User: My target is a LytTr DNA-binding domain-containing protein from Cohnella, possibly just one domain of it.

Target sequence: MQLPLLNSEGVIRWVDGQDILYLQTDGSGDVTLFAYDETYKAISTVKELFRLLEPAGFVRVDRGTVVNPSRIDSFDPLLNVARIRTSESIILISVPERMLGILKLFGTGGE

Starting minibinder: KKKKRRKRLARDLKILEGFDNDELAIIYRMLARYQRRLGFDPDDLKYYDADGNEIEAEDLPPPPPMSRDQLFEQIEDAYANKVMIKAIFRARQ

Structure prediction before any mutation:
Amino acid sequence: MQLPLLNSEGVIRWVDGQDILYLQTDGSGDVTLFAYDETYKAISTVKELFRLLEPAGFVRVDRGTVVNPSRIDSFDPLLNVARIRTSESIILISVPERMLGILKLFGTGGE
Amino acid sequence: KKKKRRKRLARDLKILEGFDNDELAIIYRMLARYQRRLGFDPDDLKYYDADGNEIEAEDLPPPPPMSRDQLFEQIEDAYANKVMIKAIFRARQ
């Protein structure tokens, strides 16, 4: 399933939802979506994007954050974080303890 | 609504076939917000009437009410940067 997202040059691209690792609100009220090698922007809301991505298995972990459980690299139960690997870094996303178990059940990347 | 026109639009944007109407409304709103914020500079654009004469933007006909099929055409045009071609074509018809 593909979404129309703005790339770093401001050009609309149809992006496969499975290429998105996670998304978060930014300070301007737009949403930034993070892929392995690049980021995208949507002039949209987390609620709208979750509505589009939920059928693909995405999970909303808080008001401003939606993650793709199949793209989670590992979980840290001591810190209550999901680790997501990008081309340049490992991103830590804080999750409630109750959600950590659910994310491992839905994601293949939490093997 | 005309099935043949709708099928032709959906073939060109097969991605849209995977969404229900509520999801398509979200997609439309996203694209409309992109068009509004991304805009185009009117001073860099040229407009033509049906006879090929250059006209000012203020002389363009008002946009017609949009059906779902016309909305899909606008989505395609926005994505492919064909809005100007469609405006010229409408002015020529």

Where does the binder sit?

Model: Its second helix lies across a largely hydrophobic target surface, including Pro4, Leu6, Ile12, Ile43 and Leu52, bordered by Asp30, Glu48 and Arg51. Its first and third helices reach target Trp14. All structures and outcomes here are computed, and none rests on a binding measurement.

User: Binder Ala87, in the third helix, has no steady target contact. What does glycine in its place do?

Model: Predicted binding is about the same, so the parent, the best design so far, stays. Glycine makes no lasting contact either. Elsewhere, binder Leu38 gains target Leu6, while binder Tyr79 loses target Trp14.

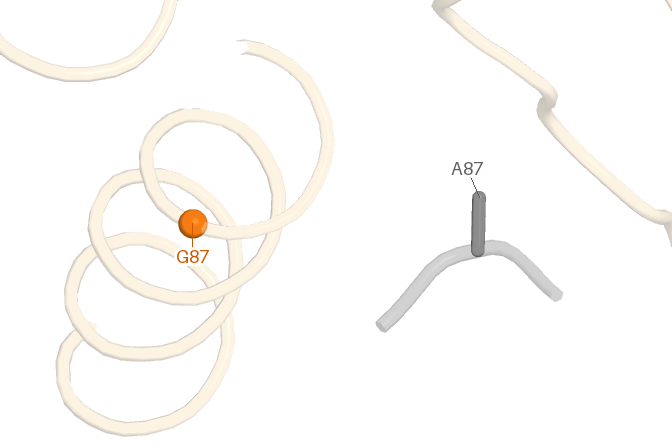
Glycine in place of Ala87, with no target residue near enough to draw; close-ups show old side chains gray, new ones orange and target residues blue. In every panel, a dashed line is a polar contact in that particular model; only those that persist from model to model count as bonds in the text.

User: What about tryptophan in place of Tyr34? This second-helix tyrosine hydrogen-bonds to the backbone of target Pro4 and nestles against Pro4, Leu6, Ile12, Ala42 and Ile43.

Model: The swap is predicted to weaken binding and is dropped. The mutant's placement is uncertain, but the larger ring may not fit the tyrosine's niche.

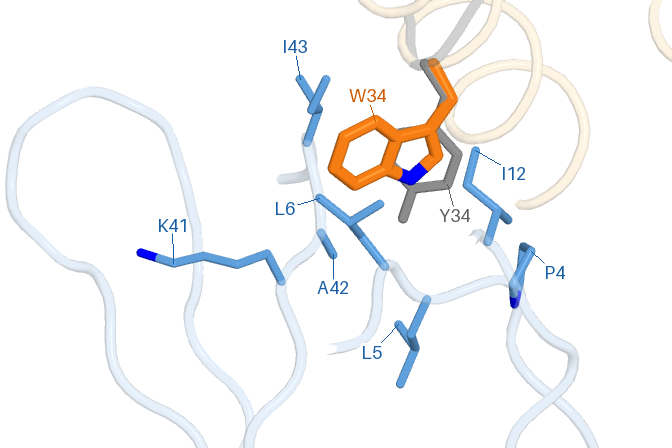
Tryptophan in place of Tyr34, with target Pro4, Leu6, Ile12 and Ile43.

User: Neighboring Arg33 touches target Ile43, hydrogen-bonds to its backbone and forms a salt bridge with target Glu48. And with leucine in its place?

Model: Predicted affinity falls, so arginine stays. No reliable pose emerges; perhaps a branched, nonpolar side chain sits poorly beside these polar groups.

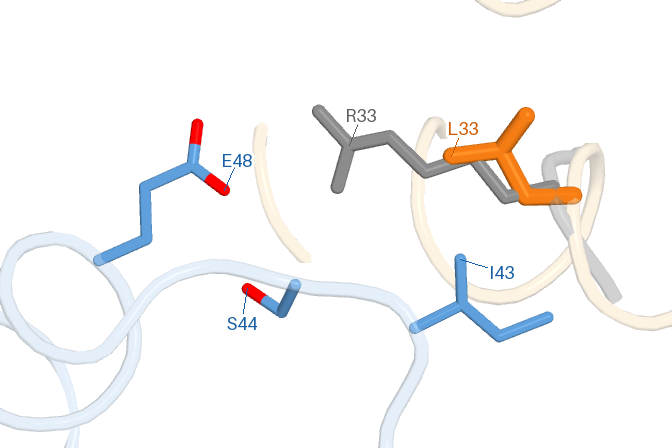
Leucine in place of Arg33, with target Ile43, Ser44 and Glu48.

User: How does proline fare in place of third-helix Tyr79, which rests on target Ile12 and Trp14?

Model: Predicted binding hardly changes, and the parent stands. Proline holds neither contact, but binder Ala91 now meets target Ile12. The tyrosine's packing seems dispensable.

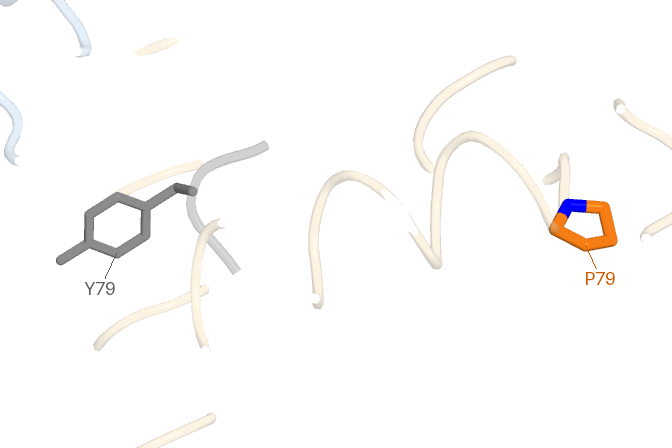
Proline in place of Tyr79, with no target residue close enough to draw.

User: Second-helix Arg37 pairs with target Asp30 and touches target Ile43. What about lysine in its place?

Model: Predicted affinity holds level, so the parent is unchanged. Lysine keeps both interactions, presumably because it too offers a positive charge on a long chain.

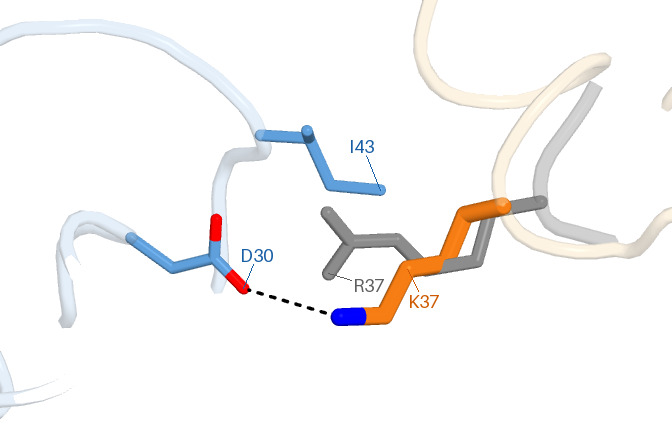
Lysine in place of Arg37, with target Asp30 and Ile43.

User: And valine in place of first-helix Asp12, which has no stable contact with the target?

Model: That is predicted to strengthen binding, and the mutant becomes the parent. Valine packs against target Trp14, and binder Phe19 picks up target Leu3. A small hydrophobic group probably suits the indole ring better than a carboxylate does.

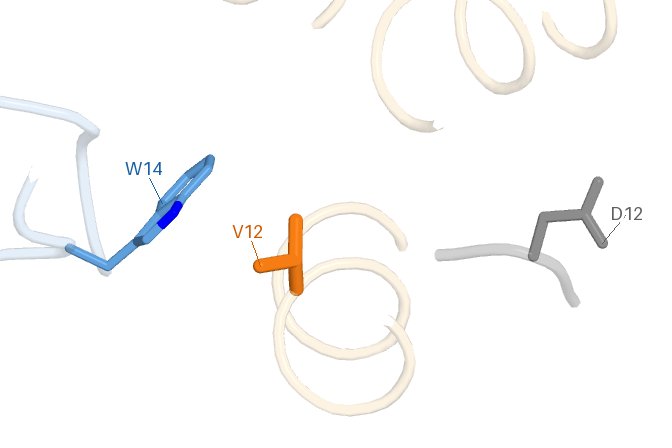
Valine in place of Asp12, with target Trp14.

User: Third-helix Arg68 has no persistent target contact. What does glutamate in its place do?

Model: It brings a large predicted gain and is carried forward, alongside Val12. Glutamate makes no steady contact itself, though binder Gln74 gains a hydrogen bond to the backbone of target Ile12. The charge reversal may help the third helix settle, but the contacts do not establish why.

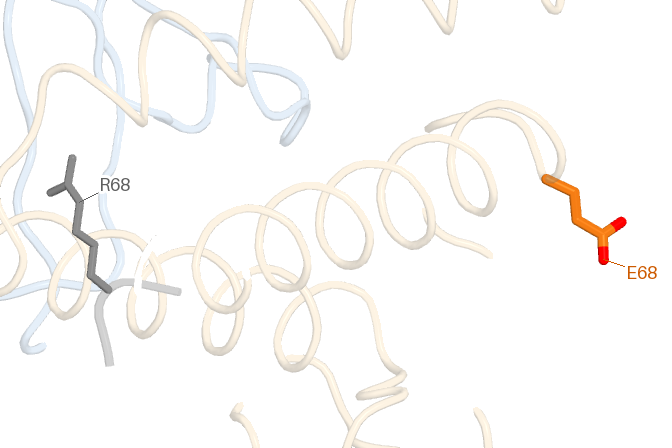
Glutamate in place of Arg68, with no target residue close enough to draw.

User: Second-helix Ile26 lies against target Glu48, Arg51 and Leu52. What about tyrosine in its place?

Model: Predicted binding is much weaker, so isoleucine stays. The pose is doubtful, but a long aromatic side chain could crowd the target helix bearing those residues.

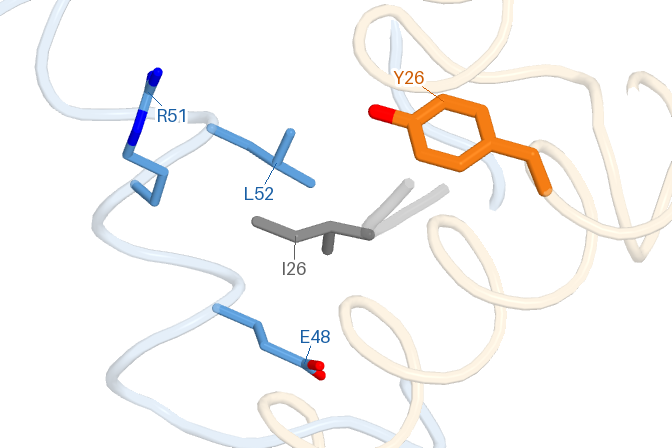
Tyrosine in place of Ile26, with target Glu48, Arg51 and Leu52.

User: A turn earlier, Glu23 touches target Arg51 and Leu52 and forms a salt bridge with the arginine. And with tryptophan in its place?

Model: This is predicted to destabilize the complex greatly and is discarded. The mutant cannot be placed with confidence. A bulky, uncharged ring may be a poor neighbor for that arginine.

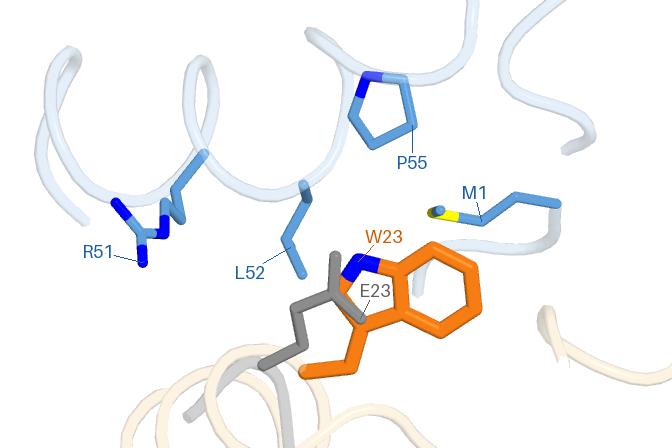
Tryptophan in place of Glu23, with target Met1, Arg51, Leu52 and Pro55.

User: What about glycine in place of Arg33, removing the side chain that engages target Ile43 and Glu48?

Model: Predicted affinity is roughly unchanged, and the parent stays. Glycine only grazes target Ile43. The arginine's bonds therefore look optional, and the earlier predicted loss probably reflects leucine itself, although that mutant had a different parent.

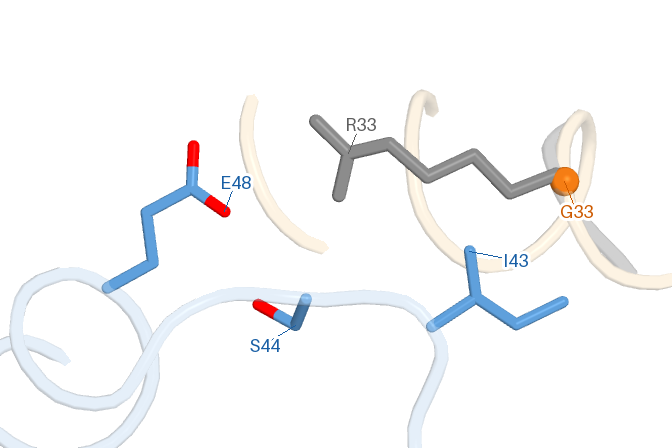
Glycine in place of Arg33, with target Ile43, Ser44 and Glu48.

User: Pro65, in the loop before the third helix, has no lasting target contact. How does glycine fare in its place?

Model: Predicted binding is stronger, and this mutant is the new parent. Glycine has no steady contact either, so contacts do not explain the result. A more flexible loop might let nearby residues sit more comfortably.

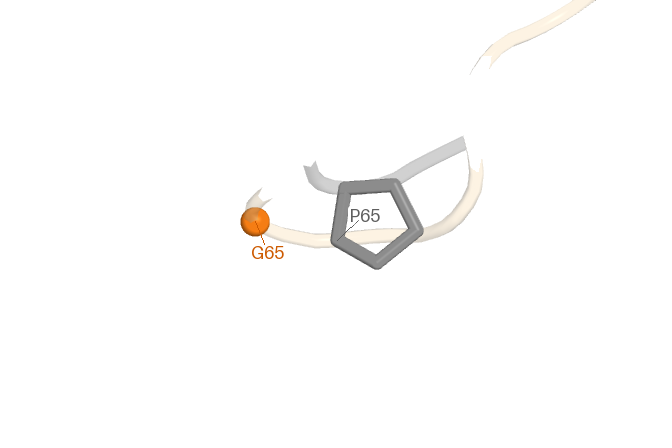
Glycine in place of Pro65, with no target residue close enough to draw.

User: And lysine in place of Glu23, which adjoins target Leu52 and pairs with target Arg51?

Model: The predicted loss is large, so glutamate remains. Lysine touches target Leu52 and Pro55 but brings its positive charge near Arg51, probably causing repulsion. Other contacts shift: binder Ile15 loses target Gln2 and Trp14, and binder Phe19 loses target Met1, while binder Leu13, Met30 and Leu38 gain packing.

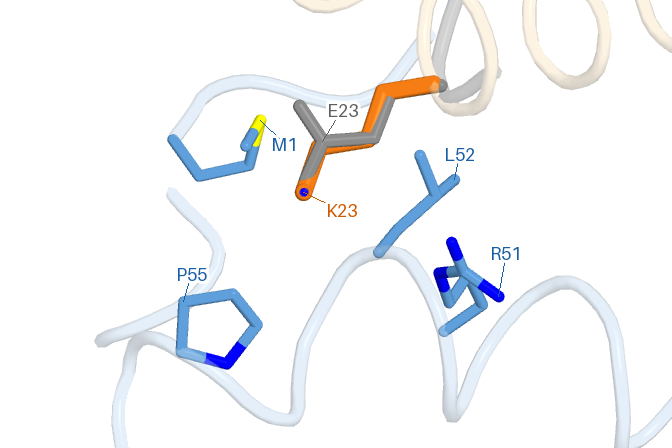
Lysine in place of Glu23, with target Met1, Arg51, Leu52 and Pro55.

User: What does phenylalanine do in place of Tyr34, which bonds to the target's Pro4 backbone amid Leu6, Ile12, Ala42 and Ile43?

Model: Predicted affinity falls sharply, and tyrosine stays. The ring packs against target Leu5, Leu6, Ile12 and Ile43, but loses Pro4 and Ala42, though binder Met30 now touches target Pro4. Since only the hydroxyl is removed, its hydrogen bond probably helps anchor the ring.

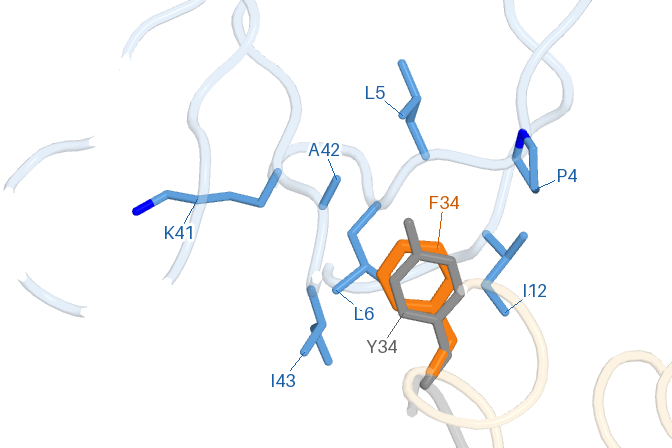
Phenylalanine in place of Tyr34, with target Pro4, Leu5, Leu6, Ile12 and Ile43.

User: Second-helix Asp22 forms a salt bridge with target Arg51. What about leucine in its place?

Model: There is no clear predicted change, so the parent stands. Leucine leans on the arginine, and binder Gln74 gains a hydrogen bond to the backbone of target Gly10. These may offset the missing salt bridge.

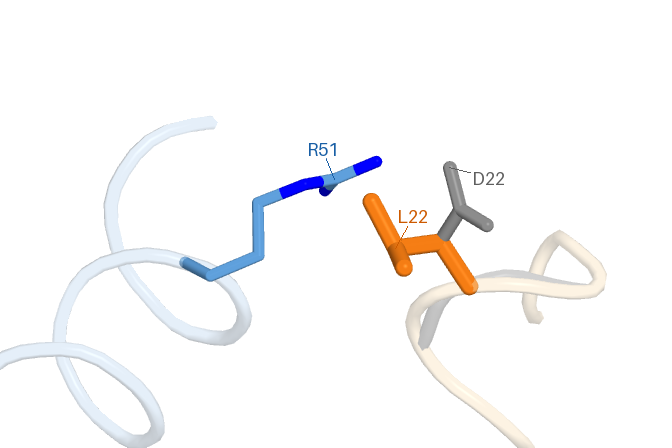
Leucine in place of Asp22, with target Arg51.

User: And glutamine in place of Tyr34, with its bond to the target's Pro4 backbone and its surrounding hydrophobic contacts?

Model: It is predicted to weaken binding greatly and is not kept. Glutamine hydrogen-bonds to the backbones of target Pro4 and Ile43 and touches Leu6, Ile12 and Ile43, but no longer packs against Pro4 or Ala42. Hydrogen bonding alone seems insufficient: the niche apparently wants both ring and hydroxyl.

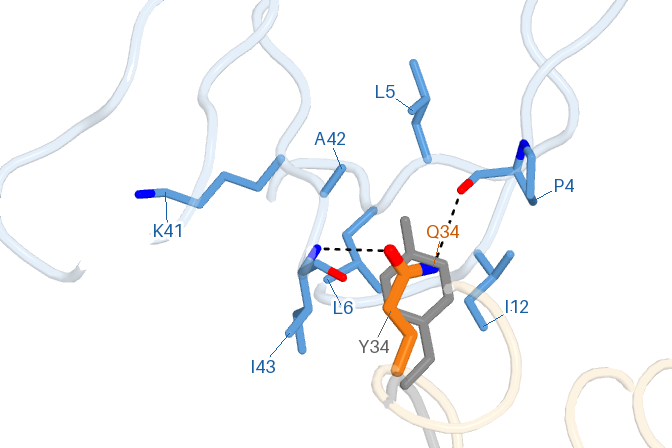
Glutamine in place of Tyr34, with target Pro4, Leu6, Ile12 and Ile43.

User: How about lysine in place of Arg33, the partner of target Ile43 and Glu48?

Model: Predicted binding stays much as it is, and so does the parent. Lysine rests against target Ile43 without the hydrogen bond or salt bridge, again suggesting that neither is essential.

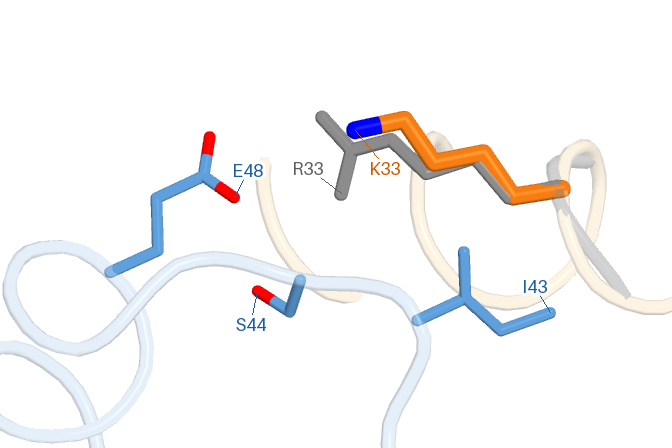
Lysine in place of Arg33, with target Ile43, Ser44 and Glu48.

User: Binder Val12 sits against target Trp14. What does leucine in its place do?

Model: The swap is predicted to destabilize the complex, so valine stays. Leucine still touches the tryptophan, leaving the cause unclear; the more compact valine may simply fit better.

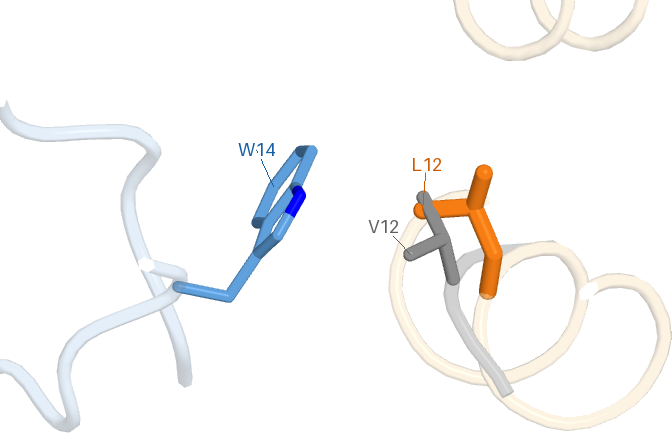
Leucine in place of Val12, with target Trp14.

User: And aspartate in place of Glu23, which contacts target Leu52 and forms a salt bridge with target Arg51?

Model: Predicted affinity barely moves, and the parent is retained. Aspartate keeps target Leu52 but loses Arg51, and binder Asp20 also loses its salt bridge to that arginine. The bridge itself thus seems unnecessary, pointing to bulk and positive charge as the likely problems with tryptophan and lysine.

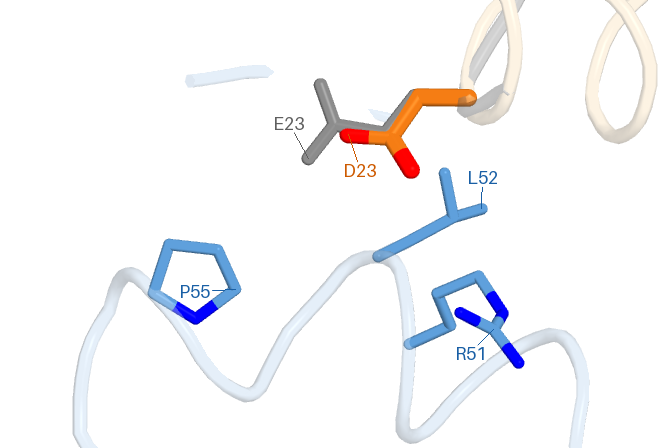
Aspartate in place of Glu23, with target Arg51, Leu52 and Pro55.

User: Which design is best overall?

Model: The one with valine in place of Asp12, glycine in place of Pro65 and glutamate in place of Arg68. Its predicted binding is much stronger than the starting design's, and its interface is modelled with confidence.

Final sequence: KKKKRRKRLARVLKILEGFDNDELAIIYRMLARYQRRLGFDPDDLKYYDADGNEIEAEDLPPPPGMSEDQLFEQIEDAYANKVMIKAIFRARQ

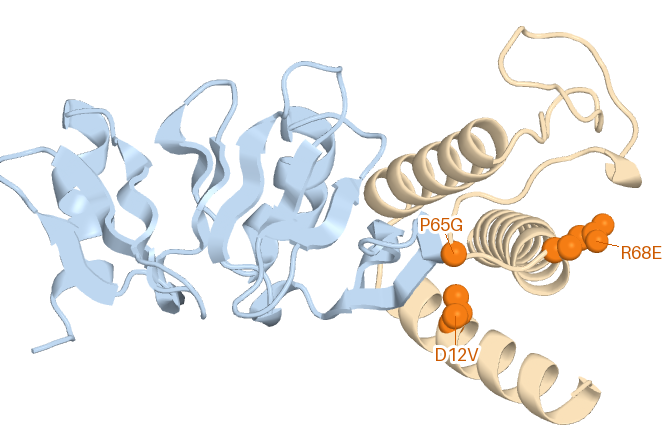
The final complex, with the target pale blue, the binder pale orange and the changed side chains as orange spheres.

User: So what does this target want from a binder?

Model: The predictions favor an interface built around the second helix. Binder position 34 wants tyrosine, with its ring among target Pro4, Leu6, Ile12, Ala42 and Ile43 and a hydrogen bond to the Pro4 backbone. Position 26 prefers isoleucine to tyrosine against the target helix, and position 23 suits an acidic residue near target Arg51. On the first helix, position 12 favors compact, hydrophobic valine against target Trp14, over aspartate or leucine.

Binder Gly65 and Glu68 are favored without steady contacts of their own. In the final model, nearby Met66 and Gln74 engage the target strand from Gly10 to Ile12, though neither position is tested directly.

Individual salt bridges from binder positions 22, 23 and 33 look expendable, and position 37 accepts lysine or arginine. The predictions argue against tryptophan or lysine at 23, tyrosine at 26, leucine at 33, and tryptophan, phenylalanine or glutamine at 34.